# Mutations in a minibinder against a bacterial DUF2442 domain-containing protein

Target sequence: MLHLIDAKYVSDYRIWVSFDDGSDGVVNLSNLLKGPIFEPLKEFDQFKAFTVDPELETVVWSNGADLAPEFLKAHLEPNH

Starting binder: MLSEEEIEEIRRKLRDYIRRQREKNPEVADREERYAEEYFEIVVKMSISEIEKMLEAADELEPPEDLLEDIIRHRIFRALEKIVERRKAEQ

Structure prediction before any mutation:
Amino acid sequence: MLHLIDAKYVSDYRIWVSFDDGSDGVVNLSNLLKGPIFEPLKEFDQFKAFTVDPELETVVWSNGADLAPEFLKAHLEPNH
Amino acid sequence: MLSEEEIEEIRRKLRDYIRRQREKNPEVADREERYAEEYFEIVVKMSISEIEKMLEAADELEPPEDLLEDIIRHRIFRALEKIVERRKAEQ
Repeated sequence: MLHLIDAKYVSDYRIWVSFDDGSDGVVNLSNLLKGPIFEPLKEFDQFKAFTVDPELETVVWSNGADLAPEFLKAHLEPNH
Repeated sequence: MLSEEEIEEIRRKLRDYIRRQREKNPEVADREERYAEEYFEIVVKMSISEIEKMLEAADELEPPEDLLEDIIRHRIFRALEKIVERRKAEQ
């Protein structure tokens, strides 16, 4: 099972993520923040306040939103 | 097979999470409960070996279209992973 190691805010709705399989990259979430739990994250102060939860081993927000590691990996921007 | 204690362990974690969501958005909590029940109906019928194989292949699964399902699936998978790891440590 894939686990997230680290995540850092880049810009806009973009987060850099790294995984325990040695891969890393940037995910652009701008078109993915839909529905009642994710739309509040369009406010930048809330979006930036994610953490890497040690039990879930992925990106979480205090309102209960999280994104599975395989979701993040599937939405990595191409390198270059 | 998961024991009754292991099943209740997972149910308790999801119940606590979903209760917090219900305070803010009851419709979200209702959808999350339905996803949780769907996954529980599947996993309670699986052997531990089948669960291990599912978890090892989890990064090859397509993400759910509904992000609420993604949240519930990941929380269940992570709890299952901890149970499998604990069982291996006890061998």

All structures and binding effects described here were computed, not measured.

## p.Leu67Arg/p.Asp70Lys

These two mutations in binder helix 4 greatly reduced predicted binding. Leu67 had rested against target Phe38, Leu67 and Phe71, while Asp70 had hydrogen-bonded to the backbone of target Ala68. The variant could not be placed reliably. Two positive charges probably suited this hydrophobic patch poorly, though their effects were not separated.

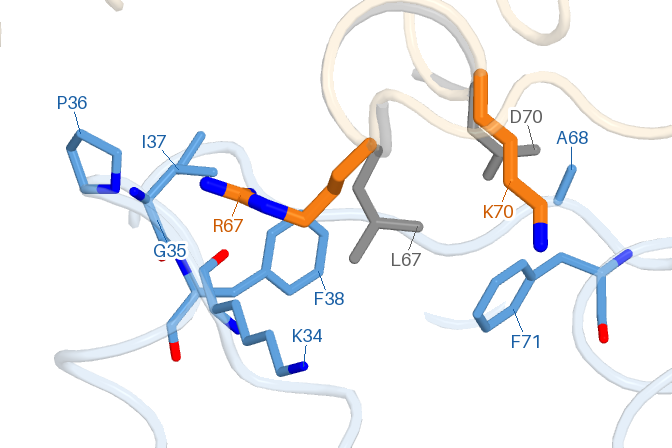
p.Leu67Arg/p.Asp70Lys laid onto the earlier pose near target Phe38, Ala68 and Phe71, with old side chains gray, new ones orange and target residues blue. These views use one predicted model apiece and draw its polar contacts as dashes; the discussion ignores those that don't recur across predictions.

## p.Ile71Gln

Predicted affinity fell with this helix 4 mutation. Glutamine kept isoleucine's contacts with target Phe38 and Asp66 and added a hydrogen bond to the Asp66 backbone, but binder Gln21 lost its bond to target Asn63. The new bond may not have repaid placing a polar group beside an aromatic ring.

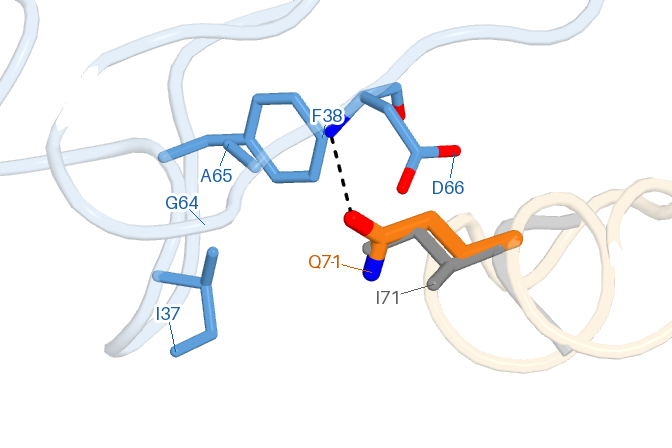
p.Ile71Gln beside target Phe38 and Asp66.

## p.Tyr17Val/p.Pro63Arg

This pair came out behind in the prediction. In helix 1, valine lost tyrosine's packing and backbone hydrogen bond with target Gly64. In the loop before helix 4, arginine traded proline's contacts with target Phe71 and Ala74 for one with Glu70. Either loss could have been responsible.

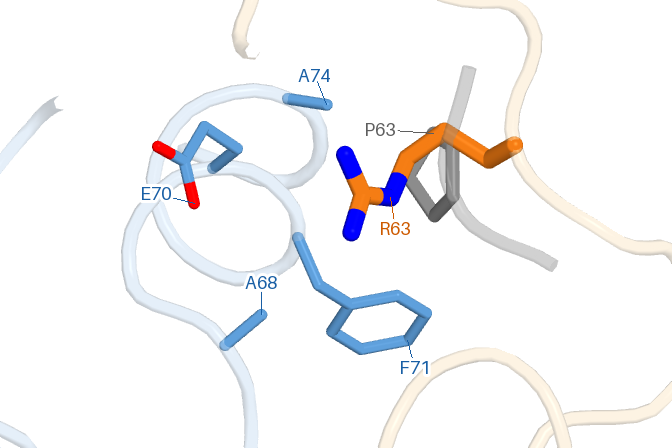
p.Pro63Arg near target Glu70, Phe71 and Ala74.

## p.Glu56Asp

Shortening this helix 3 acid left predicted binding unchanged. Both side chains only grazed target Met1, so the starting binder remained the working design.

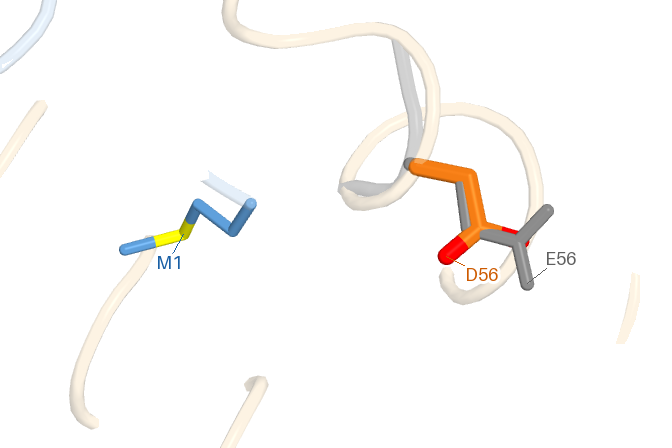
p.Glu56Asp near target Met1.

## p.Asp70Leu

Leucine at this helix 4 position improved predicted binding and entered the working design. It gave up aspartate's hydrogen bond to the backbone of target Ala68 and instead lay against Ala68 and Phe71, while binder Leu68 reached target Ile37. Covering this nonpolar surface seemed worth more than a bond that required partly burying a charge.

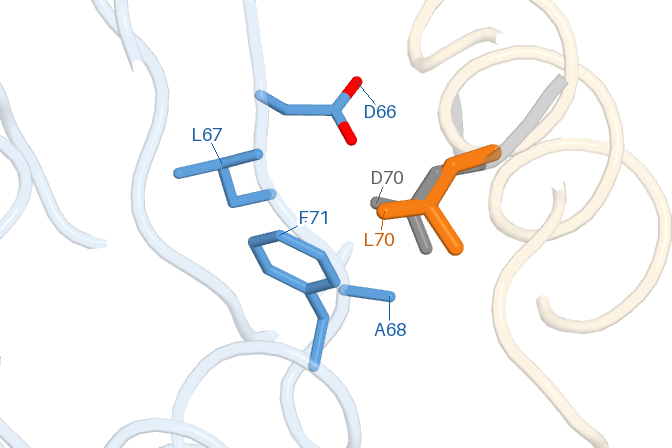
p.Asp70Leu beside target Ala68 and Phe71.

## p.Ile71Leu/p.Arg75Val

Together, these helix 4 mutations were predicted to weaken binding sharply. Leu71 still met target Asp66 but lost isoleucine's contacts with Ile37 and Phe38. Val75 stayed against target Leu56 without arginine's salt bridge to Asp66 or hydrogen bond to the Gly64 backbone. This step could not apportion the damage.

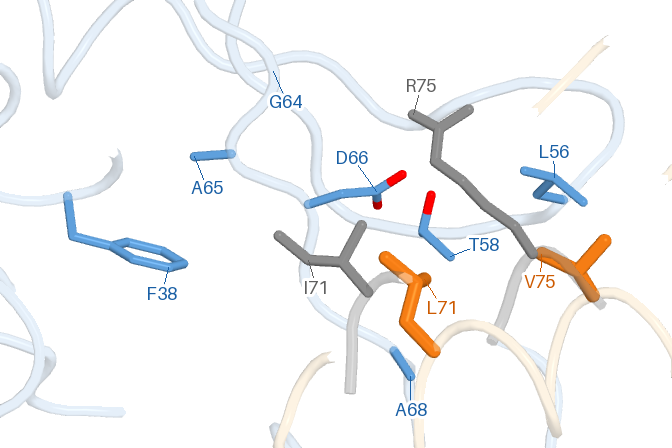
p.Ile71Leu/p.Arg75Val among target Phe38, Leu56, Gly64 and Asp66.

## p.Phe77Asn

This helix 4 mutation was predicted to destabilize the complex. Both residues touched target Met1, so the contacts alone did not explain the result. A small amide plausibly covered methionine less well than an aromatic ring.

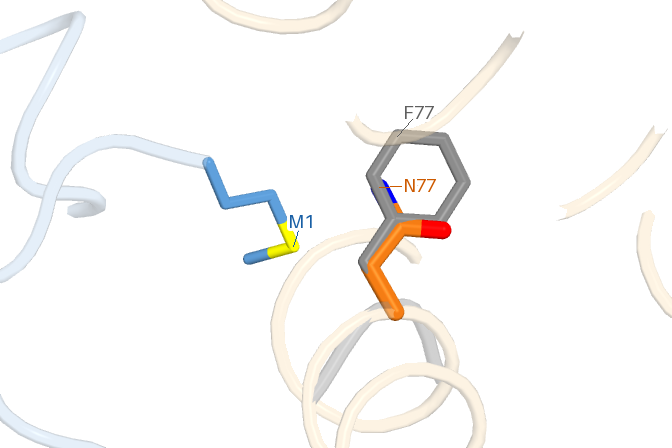
p.Phe77Asn beside target Met1.

## p.Asp59Pro

Predicted affinity held level with proline in helix 3, and the mutation was not kept. Aspartate had touched target Leu2 and hydrogen-bonded to its backbone, but had also sat near the like-charged target Glu70. Proline simply lay against Met1 and Leu2, so gains and losses may have cancelled.

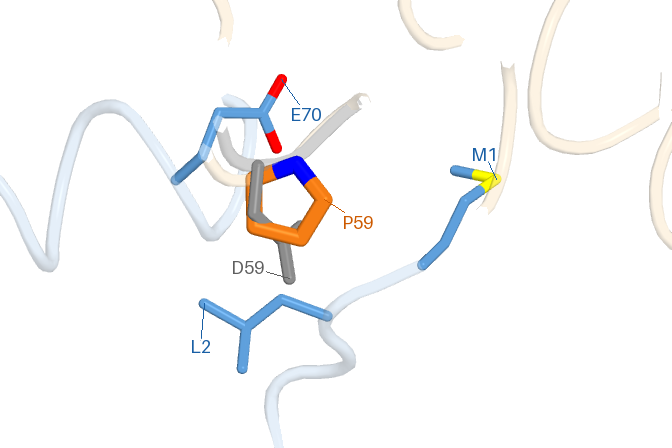
p.Asp59Pro near target Met1, Leu2 and Glu70.

## p.Lys82Glu

Reversing this helix 4 charge left predicted binding about the same. Lysine's salt bridge with target Glu55 disappeared, and glutamate hardly reached that residue. The bridge evidently contributed little, as is common for pairs exposed to water.

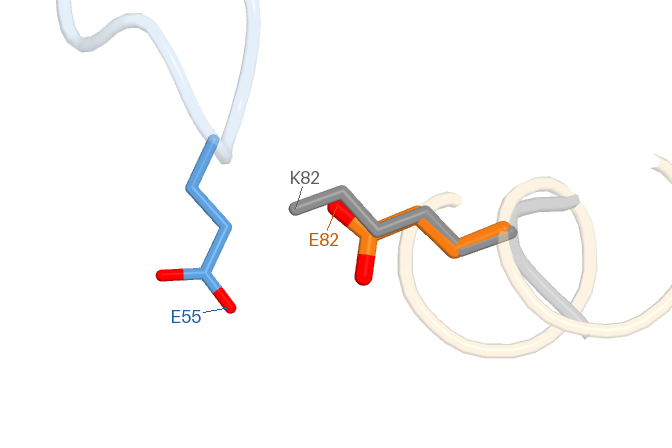
p.Lys82Glu near target Glu55.

## p.Arg75Thr

Predicted affinity fell steeply with threonine at this helix 4 site. It retained contact with target Leu56 but was too short to replace arginine's links to Asp66 and the Gly64 backbone. Binder Tyr17 picked up a hydrogen bond to Asp66, apparently a poor substitute for the salt bridge.

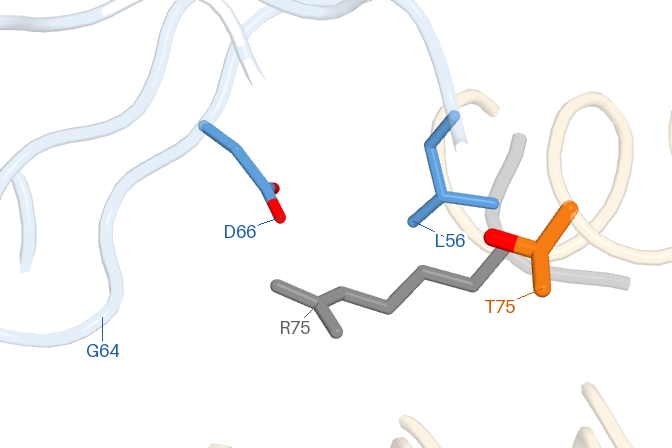
p.Arg75Thr among target Leu56, Gly64 and Asp66.

## p.Ile71His

Histidine in this helix 4 position reduced predicted binding. It hydrogen-bonded to target Asp66 but abandoned Ile37 and Phe38. As with glutamine, an added polar bond did not seem to make up for isoleucine's hydrophobic fit.

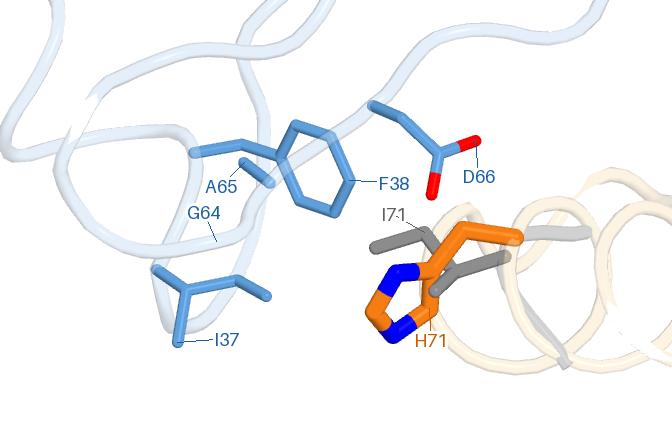
p.Ile71His near target Ile37, Phe38 and Asp66.

## p.Arg75Glu

This charge reversal in helix 4 came out far behind in the prediction. Glutamate still touched target Leu56, but it lost the bond to Gly64 and set a negative charge beside Asp66. Repulsion probably compounded the loss of the salt bridge.

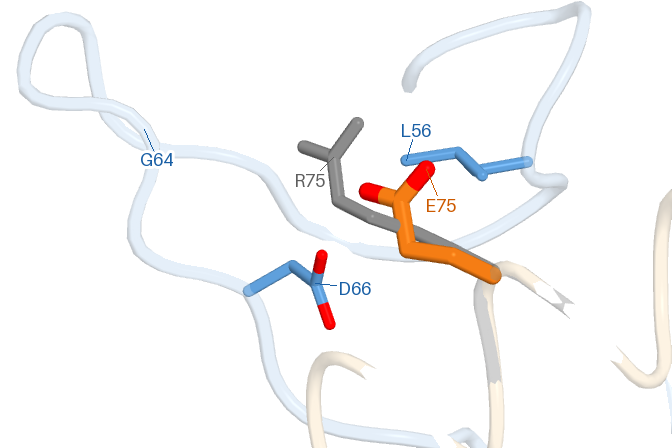
p.Arg75Glu among target Leu56, Gly64 and Asp66.

## p.Asp59Thr

Predicted binding was essentially unchanged by this helix 3 mutation. Threonine only brushed target Leu2 and Glu70, shedding both aspartate's backbone hydrogen bond and its unfavorable charge pairing. Like proline, it suggested a tolerant position, and Asp59 stayed.

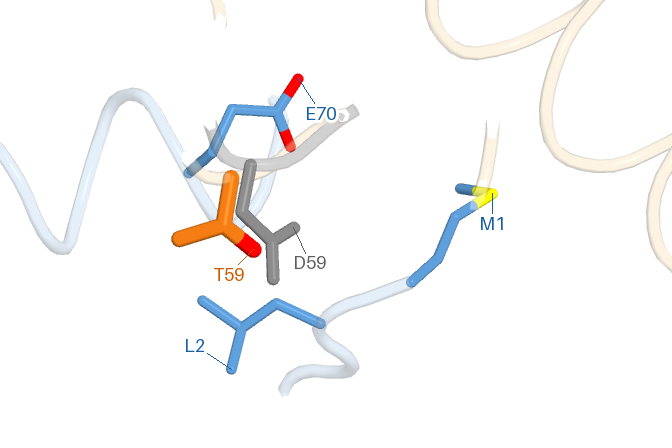
p.Asp59Thr near target Leu2 and Glu70.

## p.Ala58Val/p.Pro63Leu

This pair was predicted to strengthen binding, and both mutations joined Leu70 in the working design. In helix 3, valine settled against target Met1 and Glu70, which alanine had scarcely reached. In the loop, leucine kept proline's contact with target Phe71 and added Glu70. Larger nonpolar side chains probably filled space at the interface, though neither was tested alone.

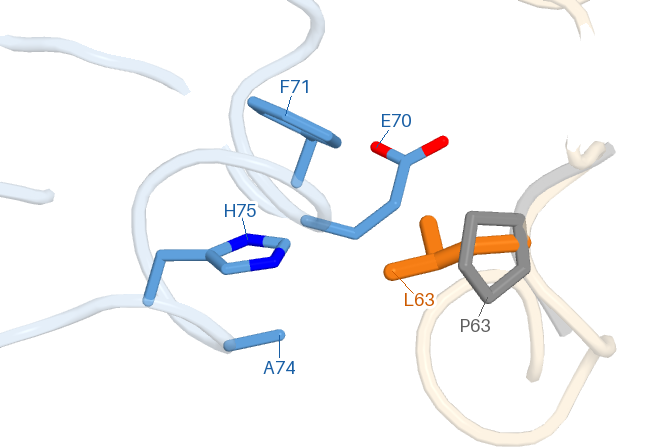
p.Pro63Leu beside target Glu70 and Phe71.

## p.Arg15Glu

Swapping this helix 1 charge had no appreciable effect on predicted affinity. Neither side chain made lasting contact with the target, and arginine was retained.

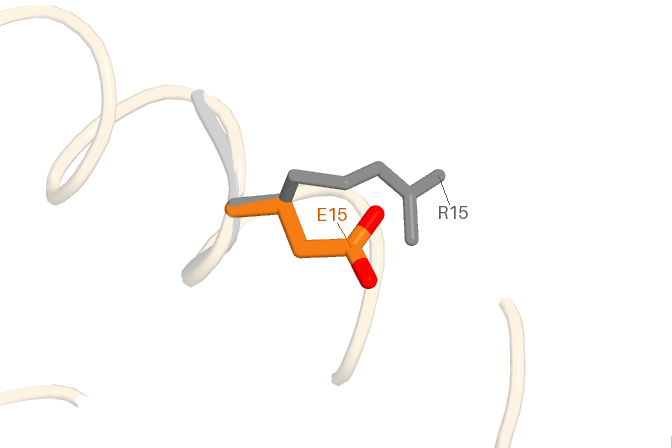
p.Arg15Glu, with no target residue close enough to be drawn.

## p.Lys13Ala/p.Glu32Pro

The prediction put this pair level with the working design, and it was not adopted. Lys13 in helix 1 and Glu32 in helix 2 had only skimmed target Glu55 and Ile37, respectively, and their replacements made no stable contact. Other binder residues exchanged contacts around target Pro36 and Ile37 without evident benefit.

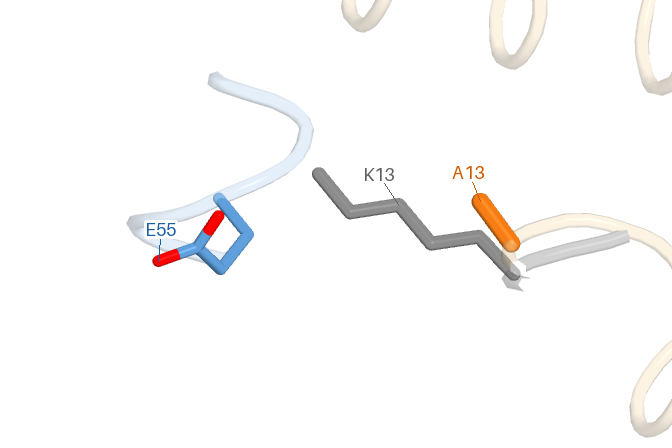
p.Lys13Ala near target Glu55.

## p.Leu70Trp

Enlarging this helix 4 residue greatly reduced predicted binding. Tryptophan kept leucine's contacts with target Ala68 and Phe71 and added Glu70, but binder Leu63 lost both its partners, and binder Tyr17 lost its bond to target Gly64. The bulky ring probably crowded a space that leucine had already filled.

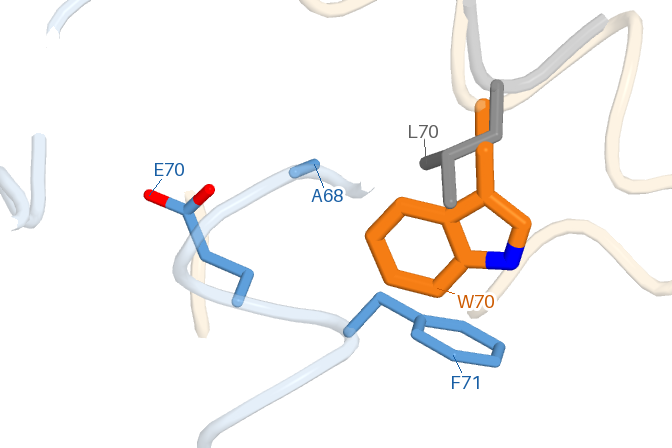
p.Leu70Trp against target Ala68, Glu70 and Phe71.

## p.Glu32Leu/p.Ile71Arg

Predicted affinity fell with this pair. Leu32 in helix 2 lost only a faint contact with target Ile37. Arg71 in helix 4 kept Ile37, formed a salt bridge with target Asp66 and bonded to the Gly64 backbone, but it left Phe38, and binder Tyr17 lost hold of Gly64. Earlier results made position 71 the likelier cause, although it was not isolated.

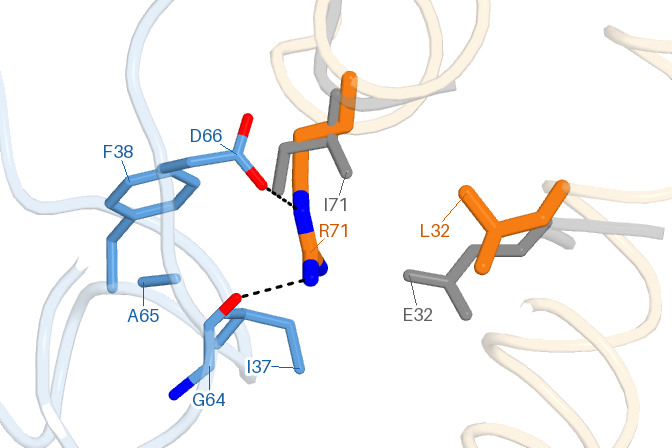
p.Glu32Leu/p.Ile71Arg with target Ile37, Phe38, Gly64 and Asp66.

## p.Arg31Leu/p.Arg75Tyr

These mutations were predicted to destabilize the complex severely. Leu31 in helix 2 gave up just a glancing contact with target Pro36. Tyr75 in helix 4 lay against target Leu56 but lost the Asp66 salt bridge, and binder Tyr17 again left target Gly64. Position 75 was the probable cause, since every variant lacking its arginine had fallen far behind.

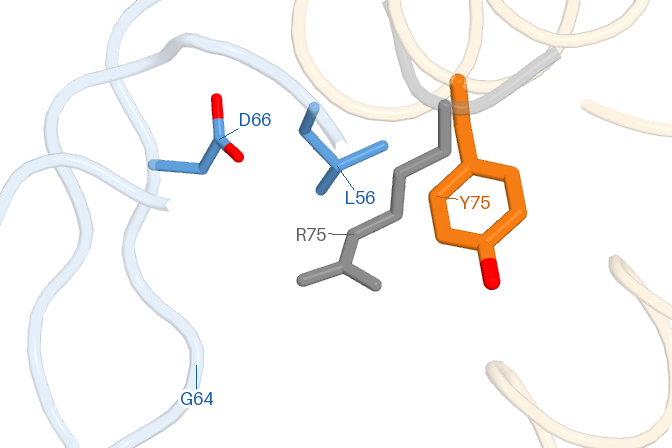
p.Arg75Tyr among target Leu56, Gly64 and Asp66.

## Final design

The best design carried p.Ala58Val/p.Pro63Leu/p.Asp70Leu. Its predicted binding was greatly improved over the starting binder, and its interface was modelled with confidence.

Final sequence: MLSEEEIEEIRRKLRDYIRRQREKNPEVADREERYAEEYFEIVVKMSISEIEKMLEAVDELELPEDLLELIIRHRIFRALEKIVERRKAEQ

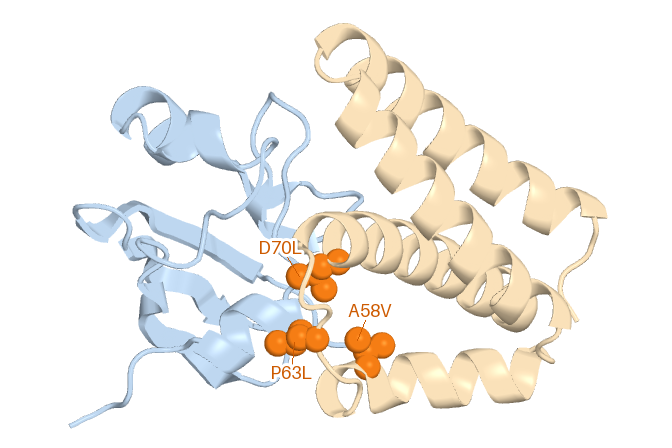
The whole final complex, with the target pale blue, the binder pale orange and side chains that differ from the start as orange spheres.

## What the predictions favored

Binder helix 4 carried most of the interface. The predictions favored arginine at position 75, whose length and positive charge let it pair with target Asp66. Short, acidic and aromatic replacements all kept contact with target Leu56, yet every such variant fared far worse.

Around it, they favored well-fitted hydrophobic side chains: isoleucine at 71 against target Ile37 and Phe38, leucine at 70 on Ala68 and Phe71, and phenylalanine at 77 on Met1. Binder Val58 and Leu63 helped as a pair. Binder Leu67 and Tyr17 were changed only in losing pairs, so keeping them was the cautious choice. Binder His74, Arg78 and Glu81 contacted the target around Leu56, Glu57 and His3, respectively, but went untested.

The changes to avoid were polar residues at binder positions 71 and 77, even where 71 gained a hydrogen bond, tryptophan's bulk at 70, and positive charges at 67 and 70 together. The substitutions tried at 15, 56, 59 and 82, and at 13 and 32 jointly, made little difference to predicted binding.